Nanobody variants against a bacterial DUF952 domain-containing protein

Target, the DUF952 domain-containing protein: MTLIYKILSRAEWDAAKAQGRFEGSAVDLADGFIHLSAGEQAQETAAKWFRGQANLVLLAVEAEPLGEDLKWEASRGGARFPHLYRPLLVSEVTREADLDLDADGVPQLGDHLA

Starting nanobody, numbered sequentially along its chain: QVQLVESGGGVVQPGRSLRLSCAASGFTFSESLMGWYRQAPGKQRELVASIGKSPLFTYYADSVKGRFTISRDNSKNTMYLQMNSLKPEDTAVYYCAKITPLFYGTVKVVWGQGTQVTVSS

The predicted pose of the binder on its target:
Amino acid sequence: MTLIYKILSRAEWDAAKAQGRFEGSAVDLADGFIHLSAGEQAQETAAKWFRGQANLVLLAVEAEPLGEDLKWEASRGGARFPHLYRPLLVSEVTREADLDLDADGVPQLGDHLA
Amino acid sequence: QVQLVESGGGVVQPGRSLRLSCAASGFTFSESLMGWYRQAPGKQRELVASIGKSPLFTYYADSVKGRFTISRDNSKNTMYLQMNSLKPEDTAVYYCAKITPLFYGTVKVVWGQGTQVTVSS
């Protein structure tokens, strides 16, 4: 099974758990799909877009069971990123982990990317 | 120039319904995250509901879930808020908003003029 990842705030994840589904961050709603990352992409995403942000959670999701709503789409630079064209069900999340920041304010994903 | 014009506000009794409309112009409506905020007297403006470019992606504040429904009609550049089972605590000025994500967790909001909704006996 291929693992893919989502970084979000604890507040967003707590709200999703209460409702049974994650309906997307503001950028996901704006783009019309949930932005996800492969393991090799996730650390760069954390450093580029989440530096200095406390109270972040990393979710791990198996890609194959998500079905045809998951699309691997090319971005700038040619790399393909997983985009989920529907809300993510809480039951589809296999792991969650709180993220600490390093001395430079970068979220540390480390061993959570197994 | 972004223009957002709200309509449909008014005075109603508790338990009744209102439908707000927002006519949008000056930007590509179909590609934009749109929302409704409200501000009660003495309170901070709060996000009530938002709708992405896909209707599968909506947000509702806990205080309105199950009672309010946001929708959009891209052919008319119009967003709606159907407000059912209105309560006195829904009394506020309601603002149409264009929401632009900047950084994760940070947004820029362009506001309309607002429309008053008053729920009282």

All structures here are modelled, and all effects on binding are predicted from them rather than measured.

1. The starting nanobody is the first template. Adding L56M in CDR2 and Y104F in CDR3 makes predicted affinity fall. Binder L56 only grazes target Y85 and P87, whereas Y104 rests against target W49 and F50 and has a backbone hydrogen bond with Q53. The candidate cannot be placed reliably on the target, so its contacts are unknown, and neither mutation can be blamed alone.

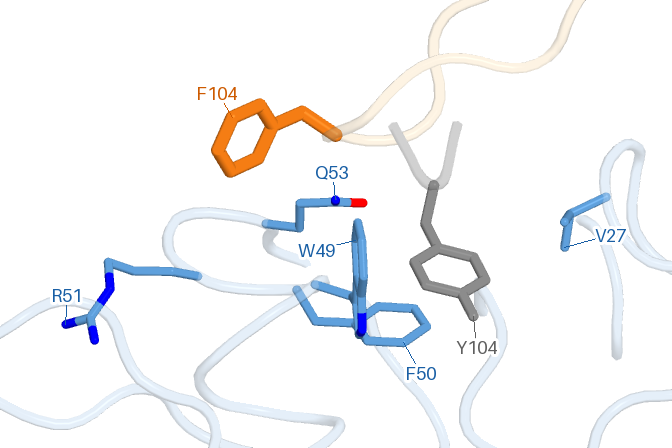
Y104F overlaid on the template's pose, with the old side chain gray, the new one orange, and target residues including W49, F50 and Q53 blue. Each close-up shows one of several predicted models, with close polar atoms joined by dashes; only those that persist from model to model count as bonds in the text.

2. L56K alone is inferior by the score. A charged lysine replaces the leucine that skims target Y85 and P87, and no dependable binding mode emerges. So light an original contact does little to explain the loss.

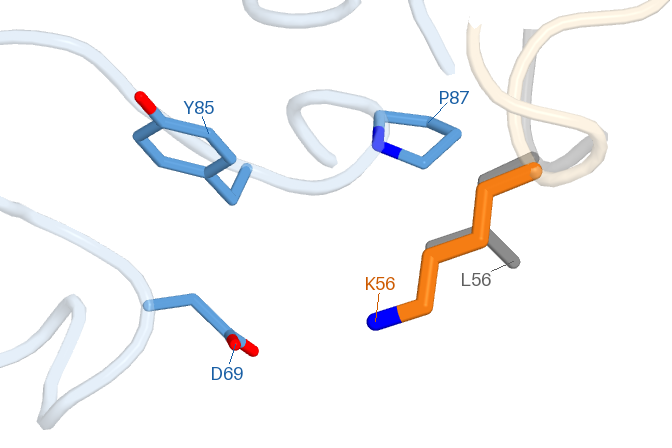
L56K with target D69, Y85 and P87.

3. With F57H and Y59A in CDR2, predicted affinity falls. Binder F57 nestles among target L29, G32, F33, I34, Y85 and R86, while Y59 just brushes target L29. The new arrangement is uncertain. A polar histidine may suit this largely nonpolar patch poorly, though shortening Y59 could also matter.

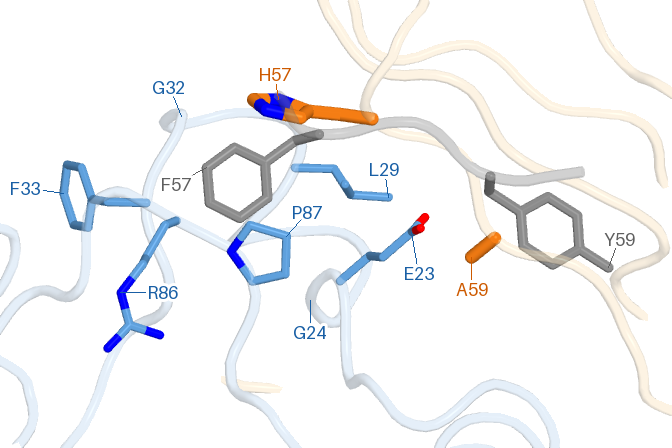
F57H and Y59A near target E23, L29, F33 and R86.

4. F57V changes only the phenylalanine, and the candidate is inferior by the score. Valine is hydrophobic but probably too short to cover the surface from target L29 to Y85. With no trustworthy model of the complex, this remains an inference.

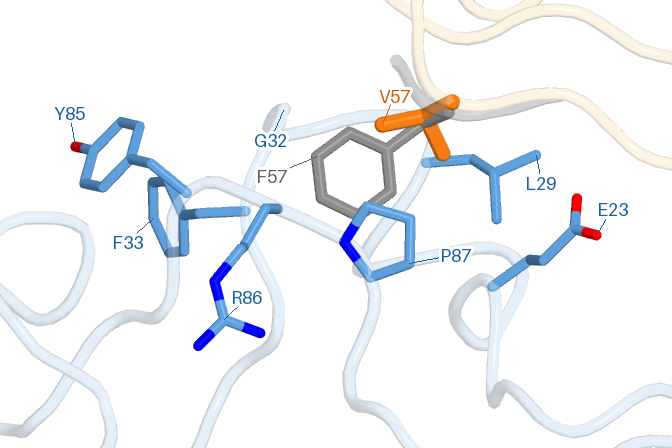
F57V on the template's pose, among target L29, G32, F33, Y85 and R86.

5. Pairing L56I with P101I in CDR3 makes predicted affinity fall. Binder P101 lies against A26, V27 and A30 on a target helix, a nonpolar surface that suits its compact ring. Isoleucine changes both shape and backbone freedom, but the candidate's placement is unresolved and L56I may contribute.

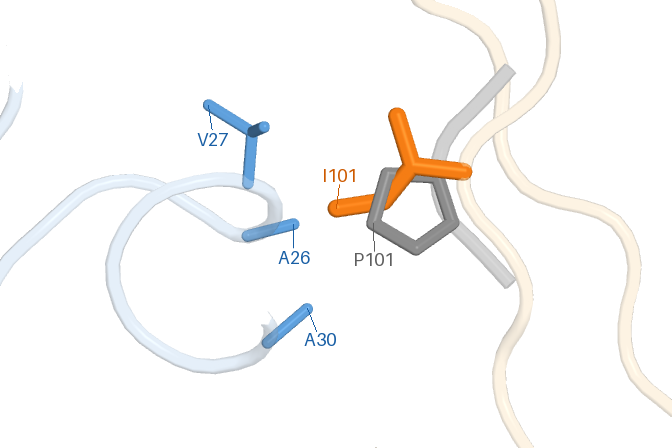
P101I on the template's pose, facing target A26, V27 and A30.

6. G52S, in CDR2, is inferior by the score. The glycine makes only glancing contact with target L29, and the serine version finds no convincing fit. The position may lack room for a side chain, or the loop may need glycine's backbone flexibility.

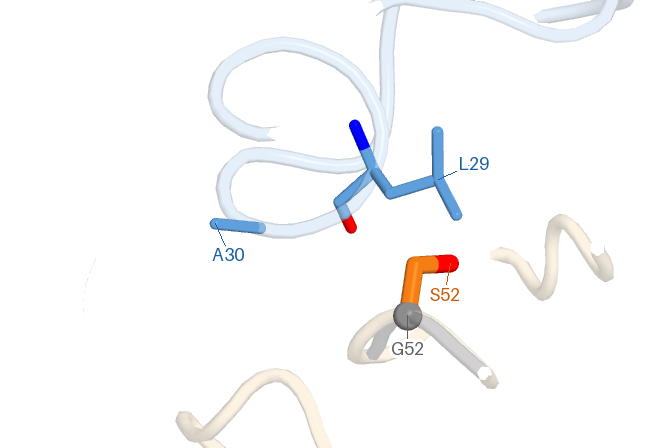
G52S on the template's pose, beside target L29 and A30.

7. When S54D and F57Y enter CDR2 together, predicted affinity falls. The first puts a charge where serine skims target G32, and the second adds a hydroxyl to the ring lying against target F33 and I34. Either polar group could be costly to bury, but the model is too uncertain to say.

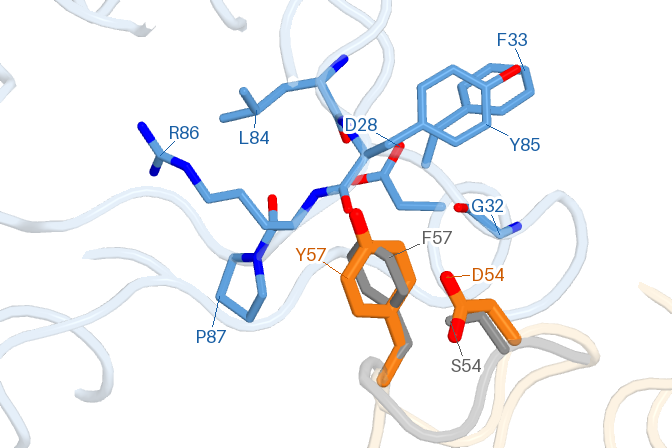
F57Y and S54D on the template's pose, near target D28, G32, F33 and Y85.

8. The candidate carrying K53R in CDR2 and P101L is inferior by the score. Binder K53 leans on target D31, and P101 meets the same helix. Arginine keeps the charge and leucine stays nonpolar, but both add bulk. No reliable complex results, and their effects cannot be separated.

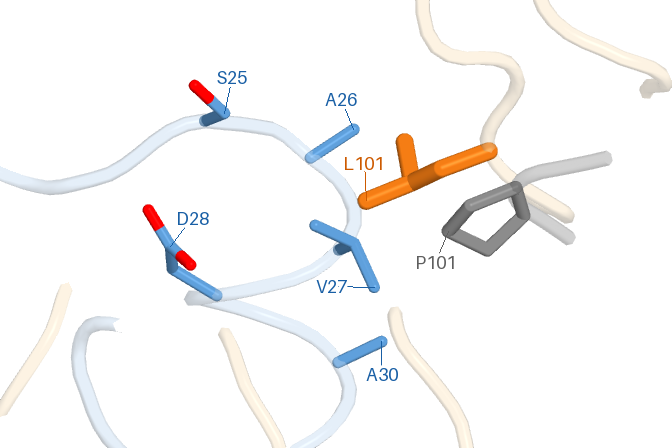
P101L on the template's pose, with target A26, V27 and A30.

9. L33W, in CDR1, makes predicted affinity fall. The leucine fits against target A26, L29 and A30. Tryptophan may be too large for this close approach to the helix, although its own contacts cannot be established.

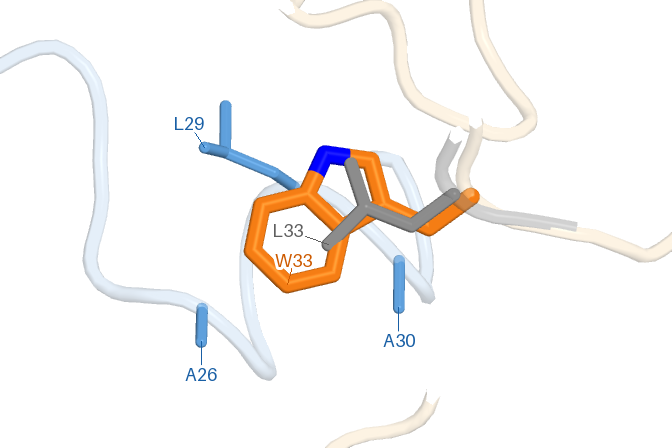
L33W facing target A26, L29 and A30.

10. G52M is inferior by the score. Methionine introduces a long side chain near target L29 and leaves the binding mode undefined. Since a small polar residue and a larger nonpolar one both lose here, glycine itself seems to be preferred.

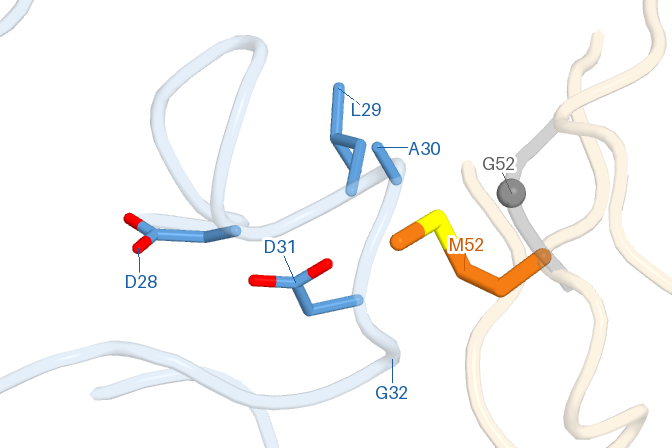
G52M alongside target D28 through G32.

11. With Y59H, predicted affinity rises sharply. Like tyrosine, histidine only brushes target L29, but it also lightly reaches target E23. Elsewhere, binder Y104 gains a hydrogen bond to target S9. A smaller, polar ring may sit better beside the acidic E23, though these modest changes do not fully explain so large a gain. This candidate becomes the template.

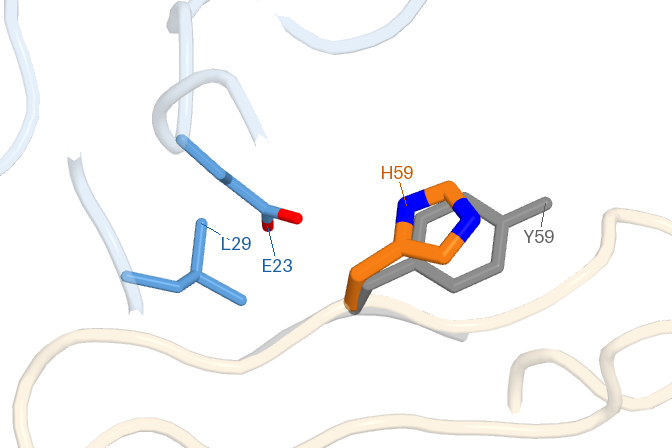
Y59H with target E23 and L29.

12. F103G and G105I alter CDR3, and the candidate is superior by the score. Binder position 103 gives up its packing against target W49, now only grazing W49 and V27. Position 105, previously without a steady partner, settles against target L8, S9, E12 and F50. Binder H59 now hydrogen bonds to target E23, and the Y104 backbone bonds to the backbone of target A26 and V27. In exchange, binder K53 loses a backbone hydrogen bond with target L29, F57 leaves target P87, and Y104 leaves target L8. Isoleucine plausibly adds nonpolar burial while glycine lets the loop adjust, but the credit belongs to the pair. Both join H59 in the template.

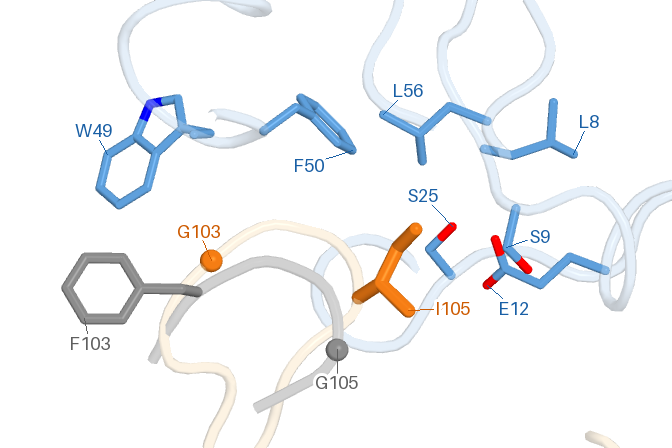
G105I and F103G with target L8, S9, E12, W49 and F50.

13. Introducing S54Y and P101W makes predicted affinity fall steeply. Large aromatics replace the small serine near target G32 and the proline against target A26, V27 and A30. Crowding is a reasonable guess, but there is no credible bound arrangement to confirm it.

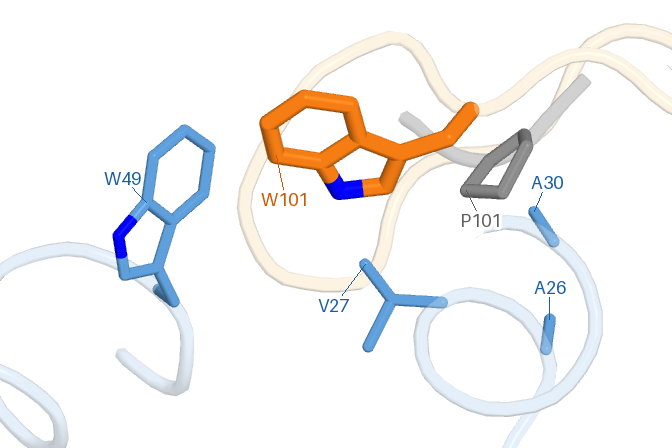
P101W on the template's pose, near target A26, V27, A30 and W49.

14. H59Y combined with I105D is far inferior by the score. The reversion removes the histidine that bonds to target E23, while aspartate brings a negative charge toward nonpolar L8 and F50 and acidic E12 on the target. Both look unfavorable, although the candidate's own contacts remain unknown.

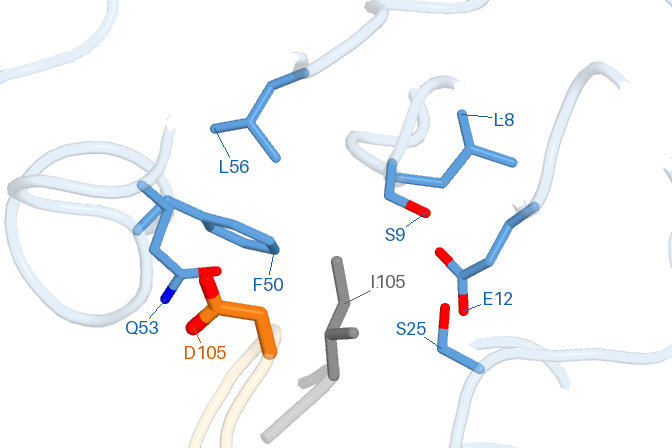
I105D on the template's pose, with target L8, S9, E12 and F50.

15. With F57I and H59F, predicted affinity falls a long way. Binder I57 keeps most of phenylalanine's neighbors but loses target I34. F59 rests on target L29 and cannot supply the hydrogen bond to E23. A new backbone hydrogen bond from binder K53 to target A30 and a salt bridge from framework K65 to target E23 apparently do not compensate.

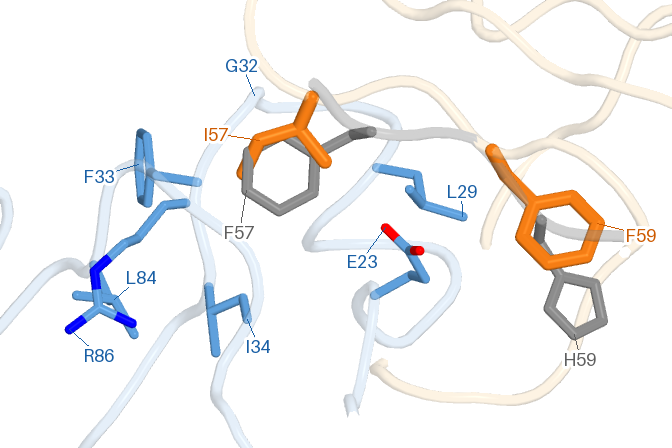
F57I and H59F among target E23, L29, F33, I34 and R86.

16. K53R together with I105M is inferior by the score. The arginine keeps target D31, adds contact with A30 and forms a backbone hydrogen bond with L29. The methionine meets the same target residues as isoleucine. These contacts do not explain the loss, though ordering a more flexible side chain at 105 may carry a cost.

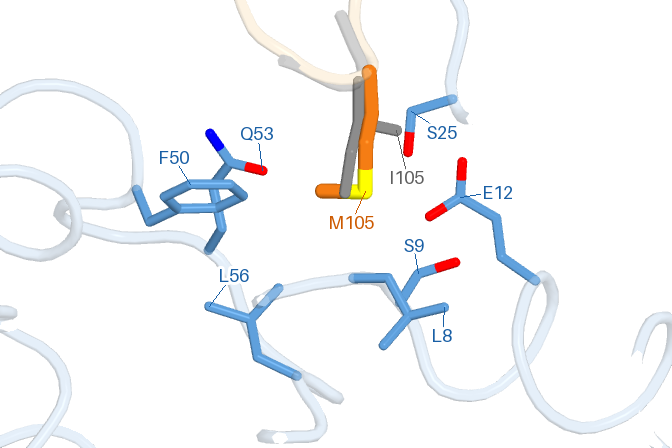
I105M with target L8, S9, E12 and F50.

17. P101L is now tested alone, and predicted affinity falls. Leucine retains target A26 and V27 but loses A30. Binder L33 also loses its packing with target A26, Y104 its backbone bond to that residue, and H59 its bond to target E23. Such scattered losses suggest that the compact, rigid proline helps seat the wider interface.

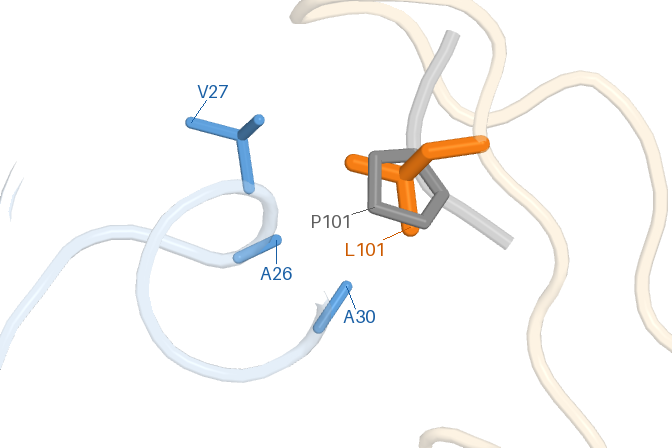
P101L facing target A26, V27 and A30.

18. The CDR3 mutations L102I and I105L give a candidate that is inferior by the score. Binder position 102 loses its faint touch on target W49, and L105 meets target F50 and Q53, leaving L8, S9 and E12. Binder Y104 loses its backbone bonds to target A26 and V27 and its contact with H35. New packing by binder K53, L56 and F57 on target G32, R86 and P87, respectively, does not offset this. Both swaps preserve size, so branching appears to matter.

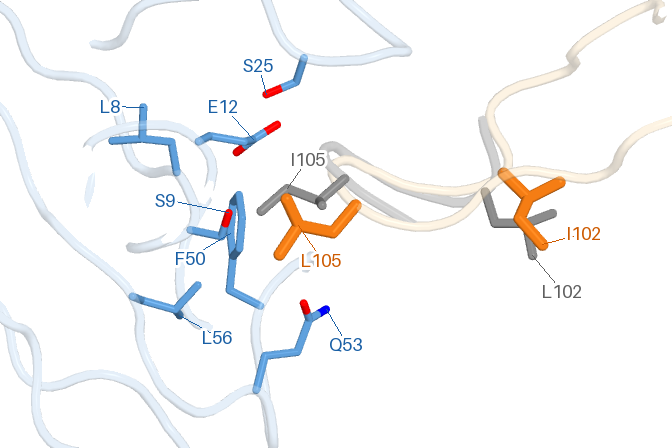
I105L and L102I with target L8, E12, F50 and Q53.

19. With I105K alone, predicted affinity falls sharply. Lysine abandons target L8, S9, E12 and F50 for Q53, forming no salt bridge with E12. Binder Y104 loses its backbone bonds to target A26 and V27 and its packing against T45. The site seems to favor a nonpolar side chain despite the nearby acid.

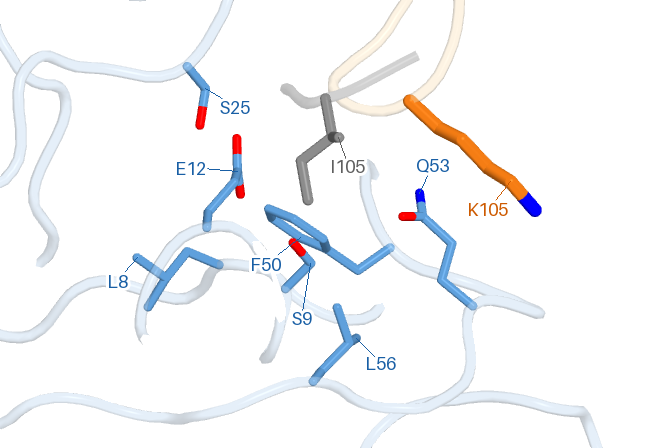
I105K near target L8, E12, F50 and Q53.

The best design overall is candidate 12, which carries Y59H, F103G and G105I. It is far superior to the start by the score, and its interface is predicted with moderate confidence.

Final nanobody: QVQLVESGGGVVQPGRSLRLSCAASGFTFSESLMGWYRQAPGKQRELVASIGKSPLFTHYADSVKGRFTISRDNSKNTMYLQMNSLKPEDTAVYYCAKITPLGYITVKVVWGQGTQVTVSS

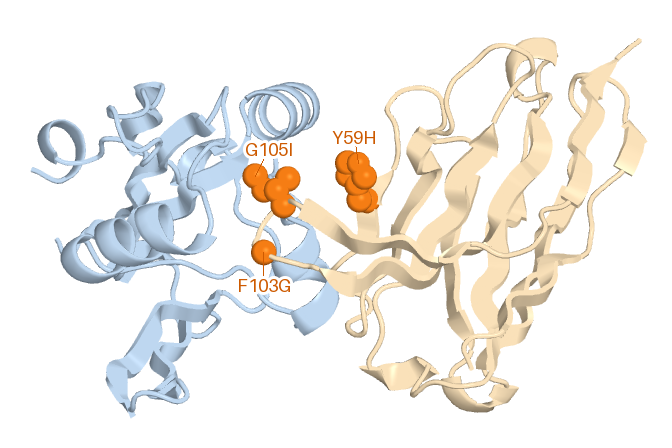
The whole final complex, with the target pale blue, the binder pale orange and the side chains that differ from the start as orange spheres.

Against this target, the predictions favor a close, nonpolar fit to the helix bearing A26, V27, L29 and A30, supplied by leucine at binder position 33 and proline at 101. They favor phenylalanine at 57 for the patch around target F33, I34 and Y85, and histidine at 59 beside target E23. In CDR3, the preferred combination is glycine at 103, isoleucine at 105 against target L8 and F50, and Y104 between them, its backbone bonded to the helix while it packs among target V27, H35, T45, W49 and F50. Binder K53 on target D31 and a hydrogen bond from framework K65 to target Q19 complete the modelled interface.

The predictions disfavor side chains at binder position 52, extra bulk at 33 or 101, a small aliphatic residue at 57, and lysine at 56 or 105. Even conservative pairs of mutations score worse, so an added contact is best weighed against what the rest of the interface loses.